Mutating a minibinder against the bacterial protein PtsN

The starting design is an 82-residue helical minibinder, and its target is PtsN, the bacterial PTS IIA-like nitrogen-regulatory protein. Every structure and binding effect here comes from a prediction model, with nothing measured at the bench.

Target sequence: MSILSLLSSDRVFNNLEGGSKKRTLEIISEHLAQSHSDLAEEAVFSGLINRERLGSTGIGDGVAIPHCRLPGLQEAVGVFVRLATPVDFDAIDNRPVDLMFFLLVPEDACDQHLATLGALAEAFSKEENRNKMRSAASDSELMQILESTFN

Starting binder: SEEERVQRDARRAMAVLTKPEELDADKEVFLKLIERAQEVLRQPNLDRDLAGAARFMQRVALMILQDIDPEAYERARRLINQ

This is the structural model for those sequences.
Amino acid sequence: MSILSLLSSDRVFNNLEGGSKKRTLEIISEHLAQSHSDLAEEAVFSGLINRERLGSTGIGDGVAIPHCRLPGLQEAVGVFVRLATPVDFDAIDNRPVDLMFFLLVPEDACDQHLATLGALAEAFSKEENRNKMRSAASDSELMQILESTFN
Amino acid sequence: SEEERVQRDARRAMAVLTKPEELDADKEVFLKLIERAQEVLRQPNLDRDLAGAARFMQRVALMILQDIDPEAYERARRLINQ
Repeated sequence: MSILSLLSSDRVFNNLEGGSKKRTLEIISEHLAQSHSDLAEEAVFSGLINRERLGSTGIGDGVAIPHCRLPGLQEAVGVFVRLATPVDFDAIDNRPVDLMFFLLVPEDACDQHLATLGALAEAFSKEENRNKMRSAASDSELMQILESTFN
Repeated sequence: SEEERVQRDARRAMAVLTKPEELDADKEVFLKLIERAQEVLRQPNLDRDLAGAARFMQRVALMILQDIDPEAYERARRLINQ
């Protein structure tokens, strides 16, 4: 199972202006509702924010992995975001976040999403990978970097 | 070298998170991963890349504990802050 299968070119954002943690979650929720007719913006946003209330998904070094289970979702969906300006995310190391992988999973997903979170974190744990992601000049270049990172 | 061996062992421990057949969503698995990361982080003259890998392994295990057992998460977080 490849992390790349969770992404598509319309779900990779380079230099997005998020403004804040909450606003970034709203922006991505809106984009997903526009591209996935079976997802309501409010359901996506509520799922993501409710998970964040348990404790931040910011795992350090500018990285967060916002995630949640969603009723009605048929297959897992990923979104990669590089923020133009890092935002306060209450991350575990108290540093602002500029690299995000959103992971939305079906409500009946088993432990498989935990394995996906682990694979994402392993890729992000390498400073080389984070530096490449931050060097992207466009959404297209960012997708190419992700293809080489998660292959 | 000793550093290369420790890095390889840390990567193998982290790889457990990516193998669904080895995950049973039991908090003890993630507590063990957190303890292993602490052992690595306590080594003198720790390589920077290895320290990074160990910190991320620990942080991911904590994040997963929040998903499955918030009480275990709180105990683990306090242990790390010693």

The binder sits on the target mainly through helix 3. Its F56, V60, M63 and I64 cover a largely nonpolar surface that includes target I59, L114, L117, A121 and F124. Binder R59 hydrogen-bonds to the backbone of target I59, while binder Q66 and D67 meet a polar patch around target R51 and H67. Off to the side, binder T18, P20 and L23 rest against the target helix bearing L114 and A115. Each round mutates the best design so far, the incumbent, and is judged against it.

1. M63→Q replaces a helix 3 methionine that lies against target T57, I59, H67 and L117, with its backbone hydrogen-bonded to target R51. With this mutation, the binder's predicted affinity falls. The model can no longer place the binder reliably. Glutamine has similar reach, but its polar amide is probably costly to bury here.

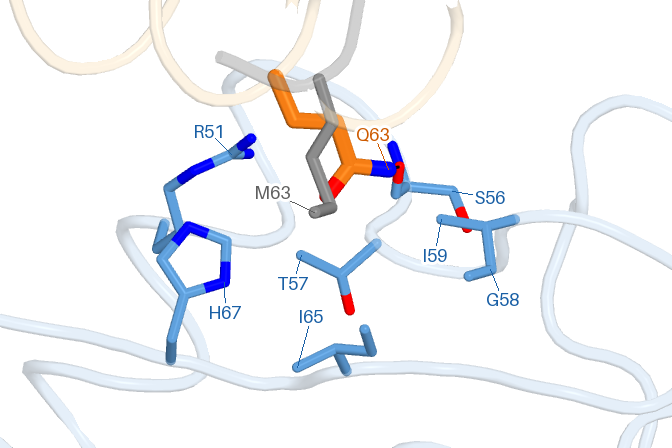
M63→Q, with the old side chain in gray, the new one in orange and target residues, including R51, T57, I59 and H67, in blue. Throughout, dashed lines are the polar contacts of just the one model drawn; the text goes by what most predictions agree on, which may be fewer bonds.

2. D26→G removes a binder loop side chain that has no consistent contact with the target. Modelled binding holds, and the incumbent stays. Glycine makes no steady contact either, and binder P20 loses its packing against target A115 at no apparent cost.

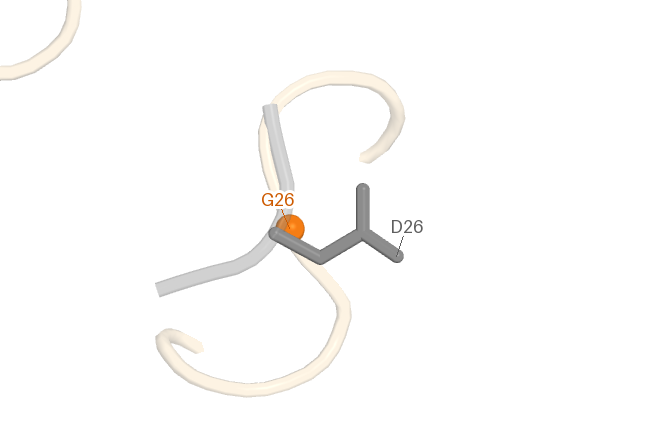
D26→G, with no target residue near enough to draw.

3. V60→E puts an acid in place of the helix 3 valine that touches target A121. If tested, it should come out behind the incumbent. No dependable binding arrangement emerges, likely because this nonpolar surface cannot compensate a carboxylate for the water it must shed.

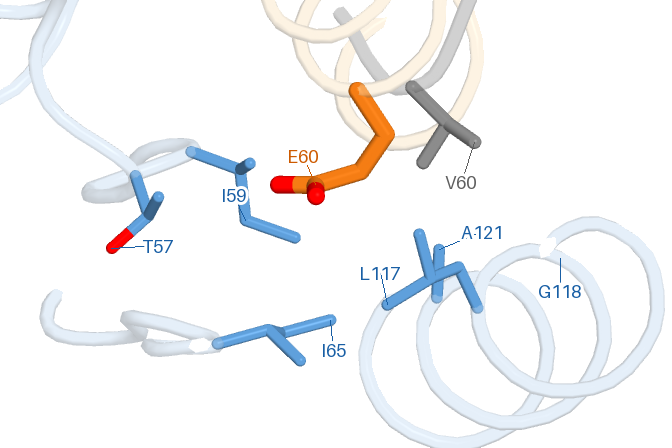
V60→E overlaid on the earlier design's pose, near target I59, L117, G118 and A121.

4. T18→S trims a methyl group from the helix 1 residue resting on target G118 and A119. Introducing it is expected to keep the affinity, so the starting design remains the incumbent. Serine only grazes target A115, while binder Q66 gains packing against target R51. The methyl seems dispensable in this background.

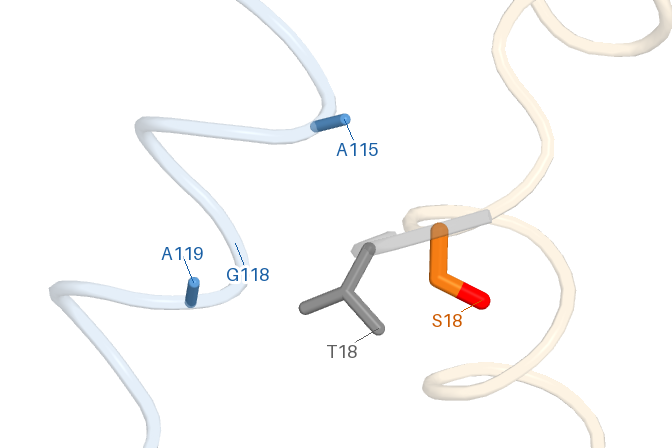
T18→S beside target A115, G118 and A119.

5. D67→S changes the helix 3 aspartate that forms a salt bridge with target R51 and a hydrogen bond with target H67. With serine, computed affinity falls. It hydrogen-bonds to both partners but has no charge to pair with the arginine, which suggests that the charge itself matters.

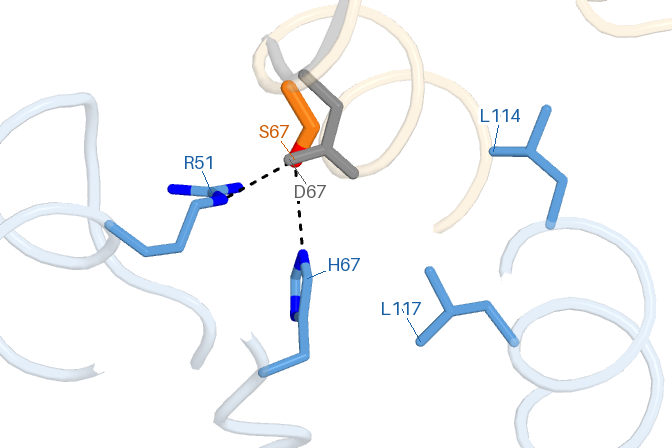
D67→S with target R51, H67, L114 and L117.

6. D24→Q neutralizes a binder loop residue that just brushes target D111. Predicted binding improves, and this becomes the incumbent. Glutamine makes only light contact with target D111 and L114, so relief of repulsion between two aspartates is a likelier explanation than added packing.

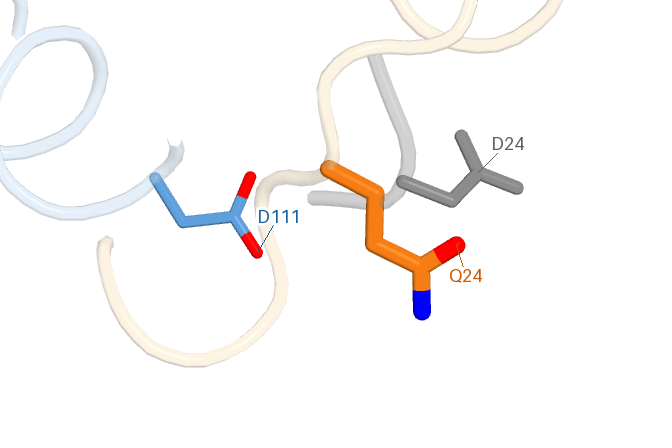
D24→Q near target D111.

7. L23→P changes the neighboring loop leucine, which now lightly touches target L114 and A115. The variant is predicted to trail the incumbent. Proline only skims target D111. Binder Q66 gains packing with target R51, but binder F56 and I64 lose target V63 and L117, respectively. Proline's restricted backbone may reshape the loop and shift how helix 3 sits.

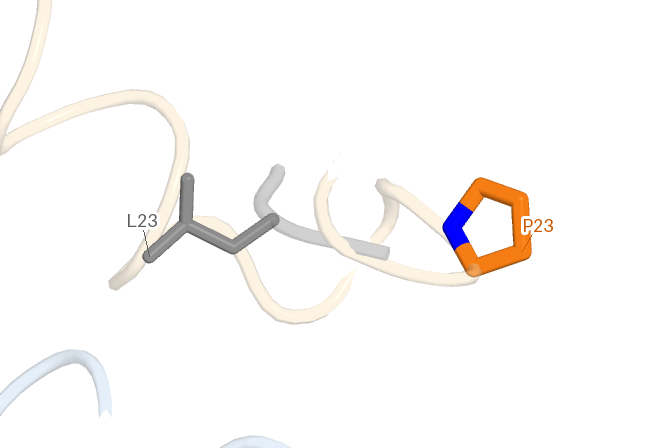
L23→P with the old binder overlaid on the new pose and no target residue within drawing range.

8. M57→K places a positive charge at a helix 3 position with no regular target contact. Introducing it raises the modelled affinity, and it is carried forward with Q24. Lysine lies against target E122 and S125 and forms a salt bridge with that glutamate. The new charge pair probably outweighs the contact lost between binder I64 and target L114.

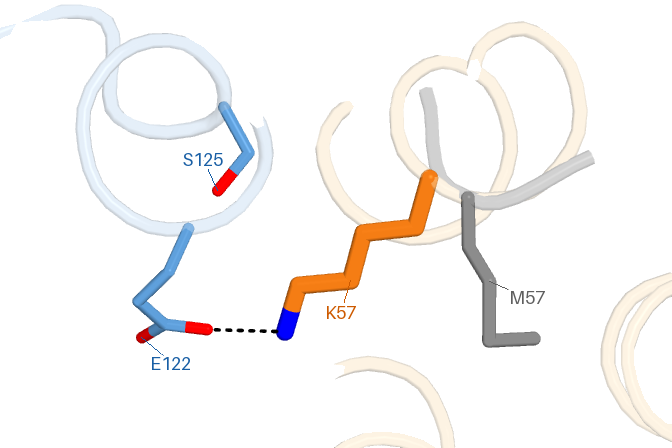
M57→K beside target E122 and S125.

9. T18→D replaces the helix 1 threonine, which in this incumbent hydrogen-bonds to target E122. With aspartate, the expected affinity drops. A negative charge now sits close to that glutamate, so repulsion is the likely cause. Binder I64 regains target L114, but packing is lost elsewhere, including that of binder K57 with target S125 and binder D67 with target R51.

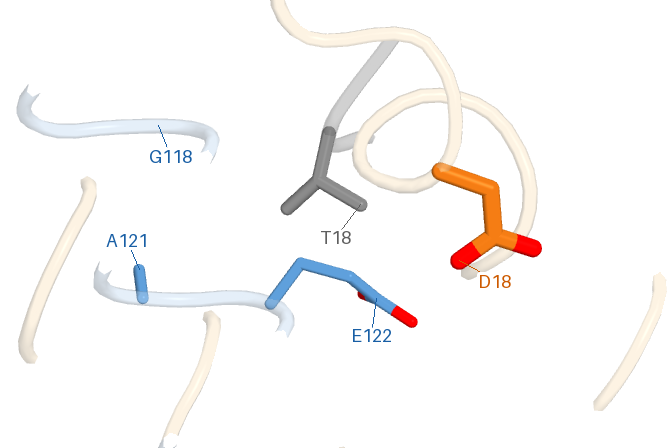
T18→D with target G118, A121 and E122.

10. P20→Y puts a large aromatic in place of the binder loop proline that rests on target A115. Computed binding worsens. Tyrosine hardly reaches that alanine, and although binder I64 picks up target L114, binder L23, K57 and D67 each lose some packing. Proline may be holding the loop in a useful shape.

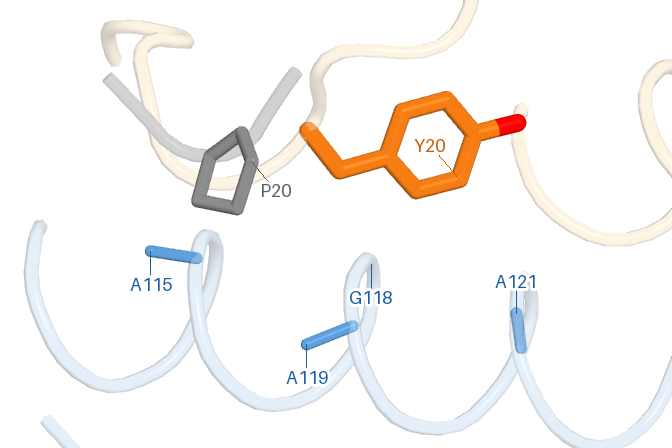
P20→Y near target A115, G118, A119 and A121.

11. V60→F enlarges the helix 3 valine that contacts target A121. The prediction puts it ahead of the incumbent, and it joins Q24 and K57. The ring spans target L117, G118 and A121, and binder R59 and I64 gain target G60 and L114, respectively. In exchange, binder M63 loses target I65 and binder Q66 loses target L54. The target's small glycine and alanine plausibly leave room that suits a large nonpolar group, which also fits the result with glutamate.

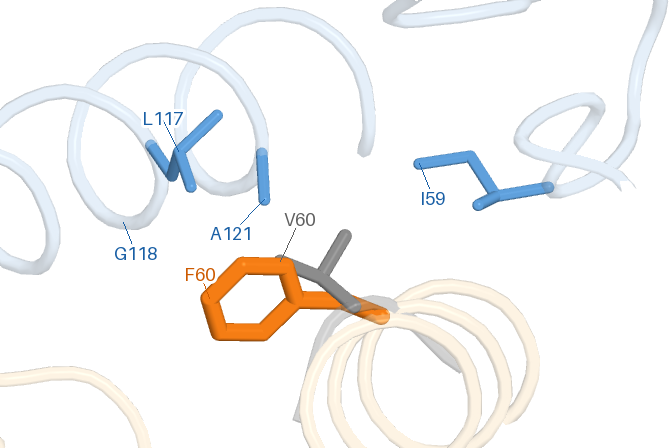
V60→F with target I59, L117, G118 and A121.

12. I64→F adds an aromatic one turn along helix 3, where isoleucine touches target L114 and L117. Introducing it lowers the predicted affinity. The ring keeps target L117 but trades target L114 for target H67, and contacts shift around binder R59, M63 and Q66. A rigid ring may be too bulky to fit without disturbing its neighbors.

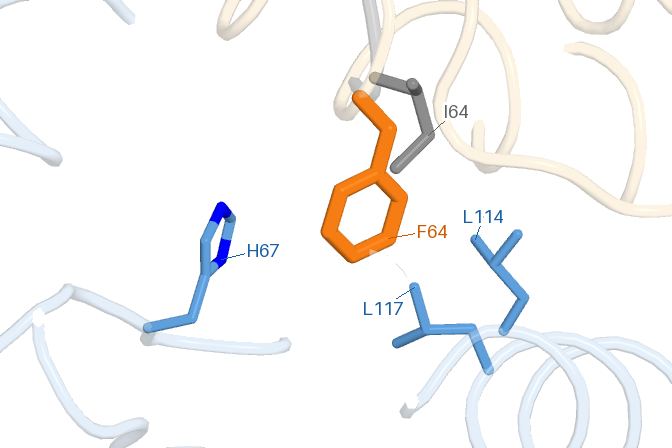
I64→F beside target H67, L114 and L117.

13. M63→D puts a short acid where the binder's methionine meets target T57, I59 and H67. With it, modelled affinity falls sharply. As with glutamine, the model finds no convincing placement for the binder. Both results point to a need for nonpolar packing, and aspartate probably adds the cost of a buried charge.

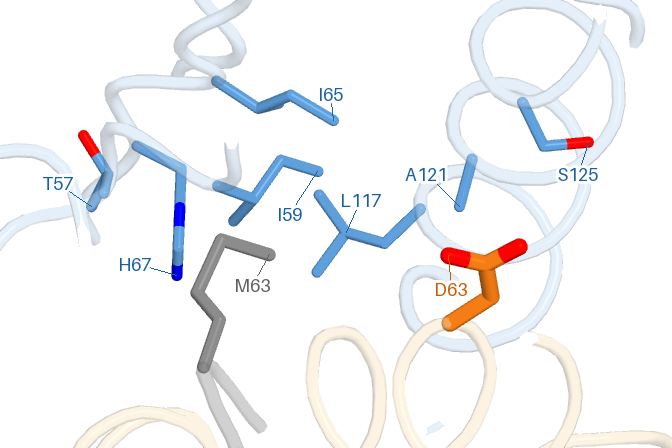
M63→D overlaid on the earlier design's pose, among target T57, I59, I65, H67 and L117.

14. V29→E changes a helix 2 valine with no lasting target contact. Binding is predicted to worsen. Glutamate makes no steady contact either, while binder T18 loses its hydrogen bond to target E122 and binder Q66 regains packing with target L54. The effect looks indirect, and the contacts do not settle its cause.

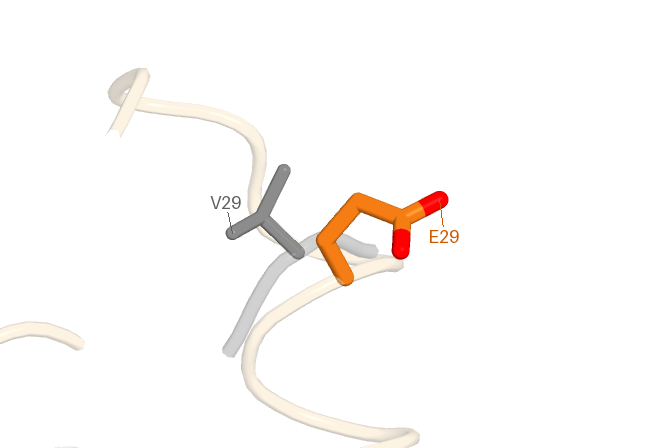
V29→E, with no target residue close enough to show.

15. A53→L enlarges a helix 3 alanine that sits against target S125. In a test, it would be expected to finish behind the incumbent. Leucine makes only glancing contact with that serine, and binder R59 loses target G60. The close approach here probably suits a small side chain.

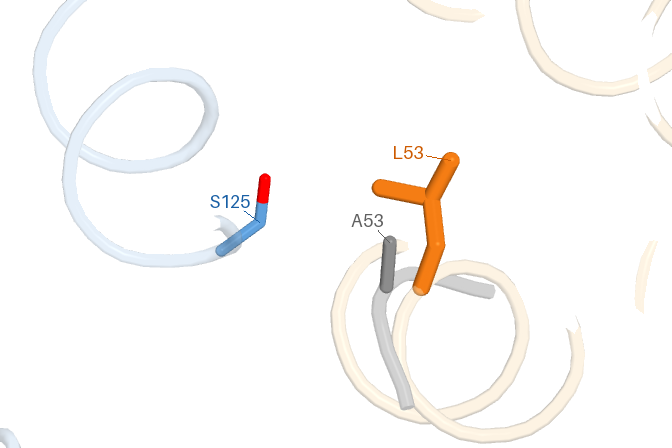
A53→L next to target S125.

16. I64→M swaps the binder isoleucine touching target L114 and L117 for an unbranched hydrophobe. Introducing it leaves computed affinity about level, so the incumbent keeps isoleucine. Methionine retains only target L117, and binder R59 again loses target G60. A flexible chain can presumably adapt where phenylalanine cannot.

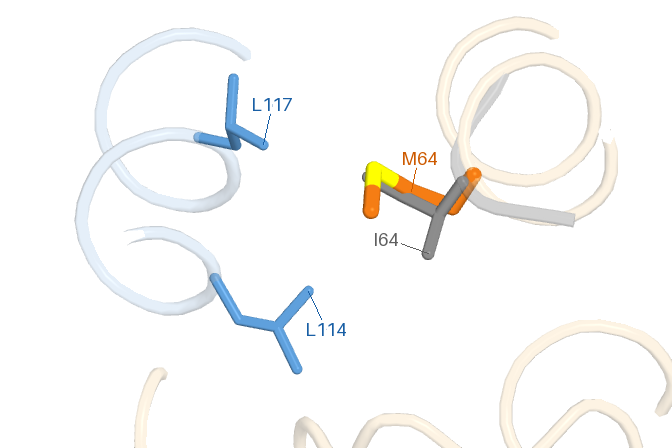
I64→M with target L114 and L117.

17. P20→F replaces the binder loop proline on target A115 with an aromatic lacking tyrosine's hydroxyl. With it, predicted affinity declines. Phenylalanine finds no stable target contact, and binder R59 comes off target G60. The hydroxyl is therefore unlikely to be the whole problem in round 10.

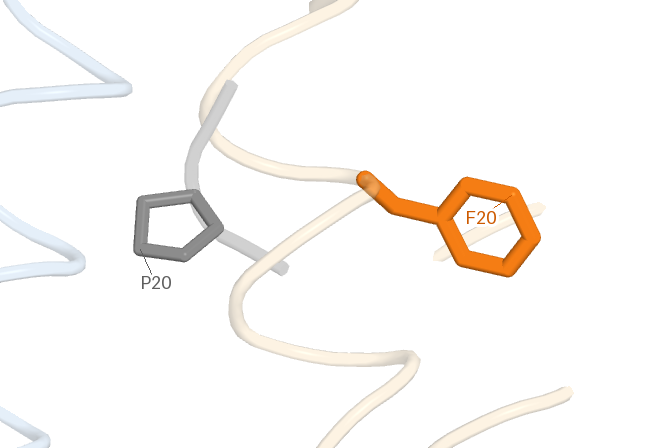
P20→F with the old binder overlaid on the new pose and no target residue near enough to draw.

18. P20→M puts a flexible chain in place of the same proline against target A115. Modelled binding worsens greatly, and the incumbent stands. Methionine has no persistent contact with the target, though that does not explain the size of the drop. Since round 2 loses the same contact harmlessly, all three replacements may suffer mainly from losing proline's backbone constraint.

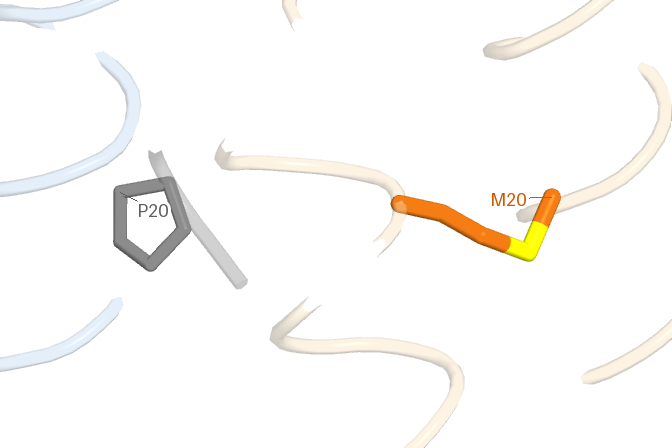
P20→M with the old binder overlaid on the new pose and no target residue in drawing range.

The best design overall is D24→Q + M57→K + V60→F. It is predicted to bind far better than the starting design, and its interface is modelled with confidence.

Final binder: SEEERVQRDARRAMAVLTKPEELQADKEVFLKLIERAQEVLRQPNLDRDLAGAARFKQRFALMILQDIDPEAYERARRLINQ

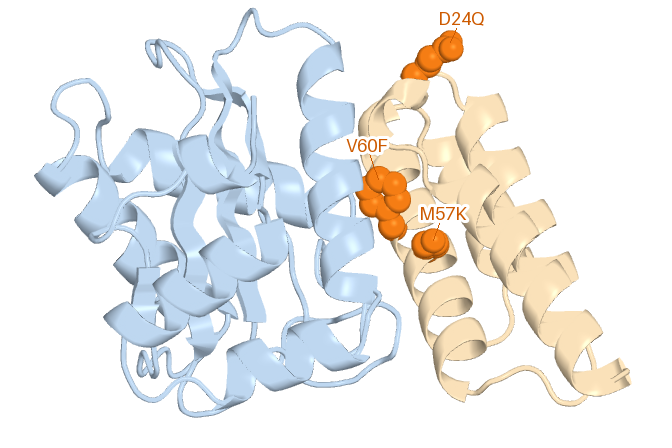
The whole final complex, with the target in pale blue, the binder in pale orange and the side chains from D24→Q + M57→K + V60→F as orange spheres.

If you are designing against this site, the predictions favor a helix with a well-fitted nonpolar face. Binder F56 covers target I59, V63 and F124, an aromatic at binder position 60 spans target L117 to A121, and binder M63 lies against target T57, I59 and H67. Binder position 64 accepts isoleucine or methionine, and position 53 does better small.

Around that core, the predictions favor complementary charges: binder D67 for target R51 and binder K57 for target E122. The final model also pairs binder R59 with target D61 and binder R48 with target E127, though no round tests these pairs or binder F56 directly. Neutral polar residues suit binder positions 18 and 24, where acids would face target E122 and D111.

The modelled results argue against polar replacements for binder M63, an acid at binder position 60 or 29, phenylalanine at 64 and leucine at 53. They also favor keeping P20 and L23 in the binder's loop, whose shape seems to matter more than its light contacts suggest.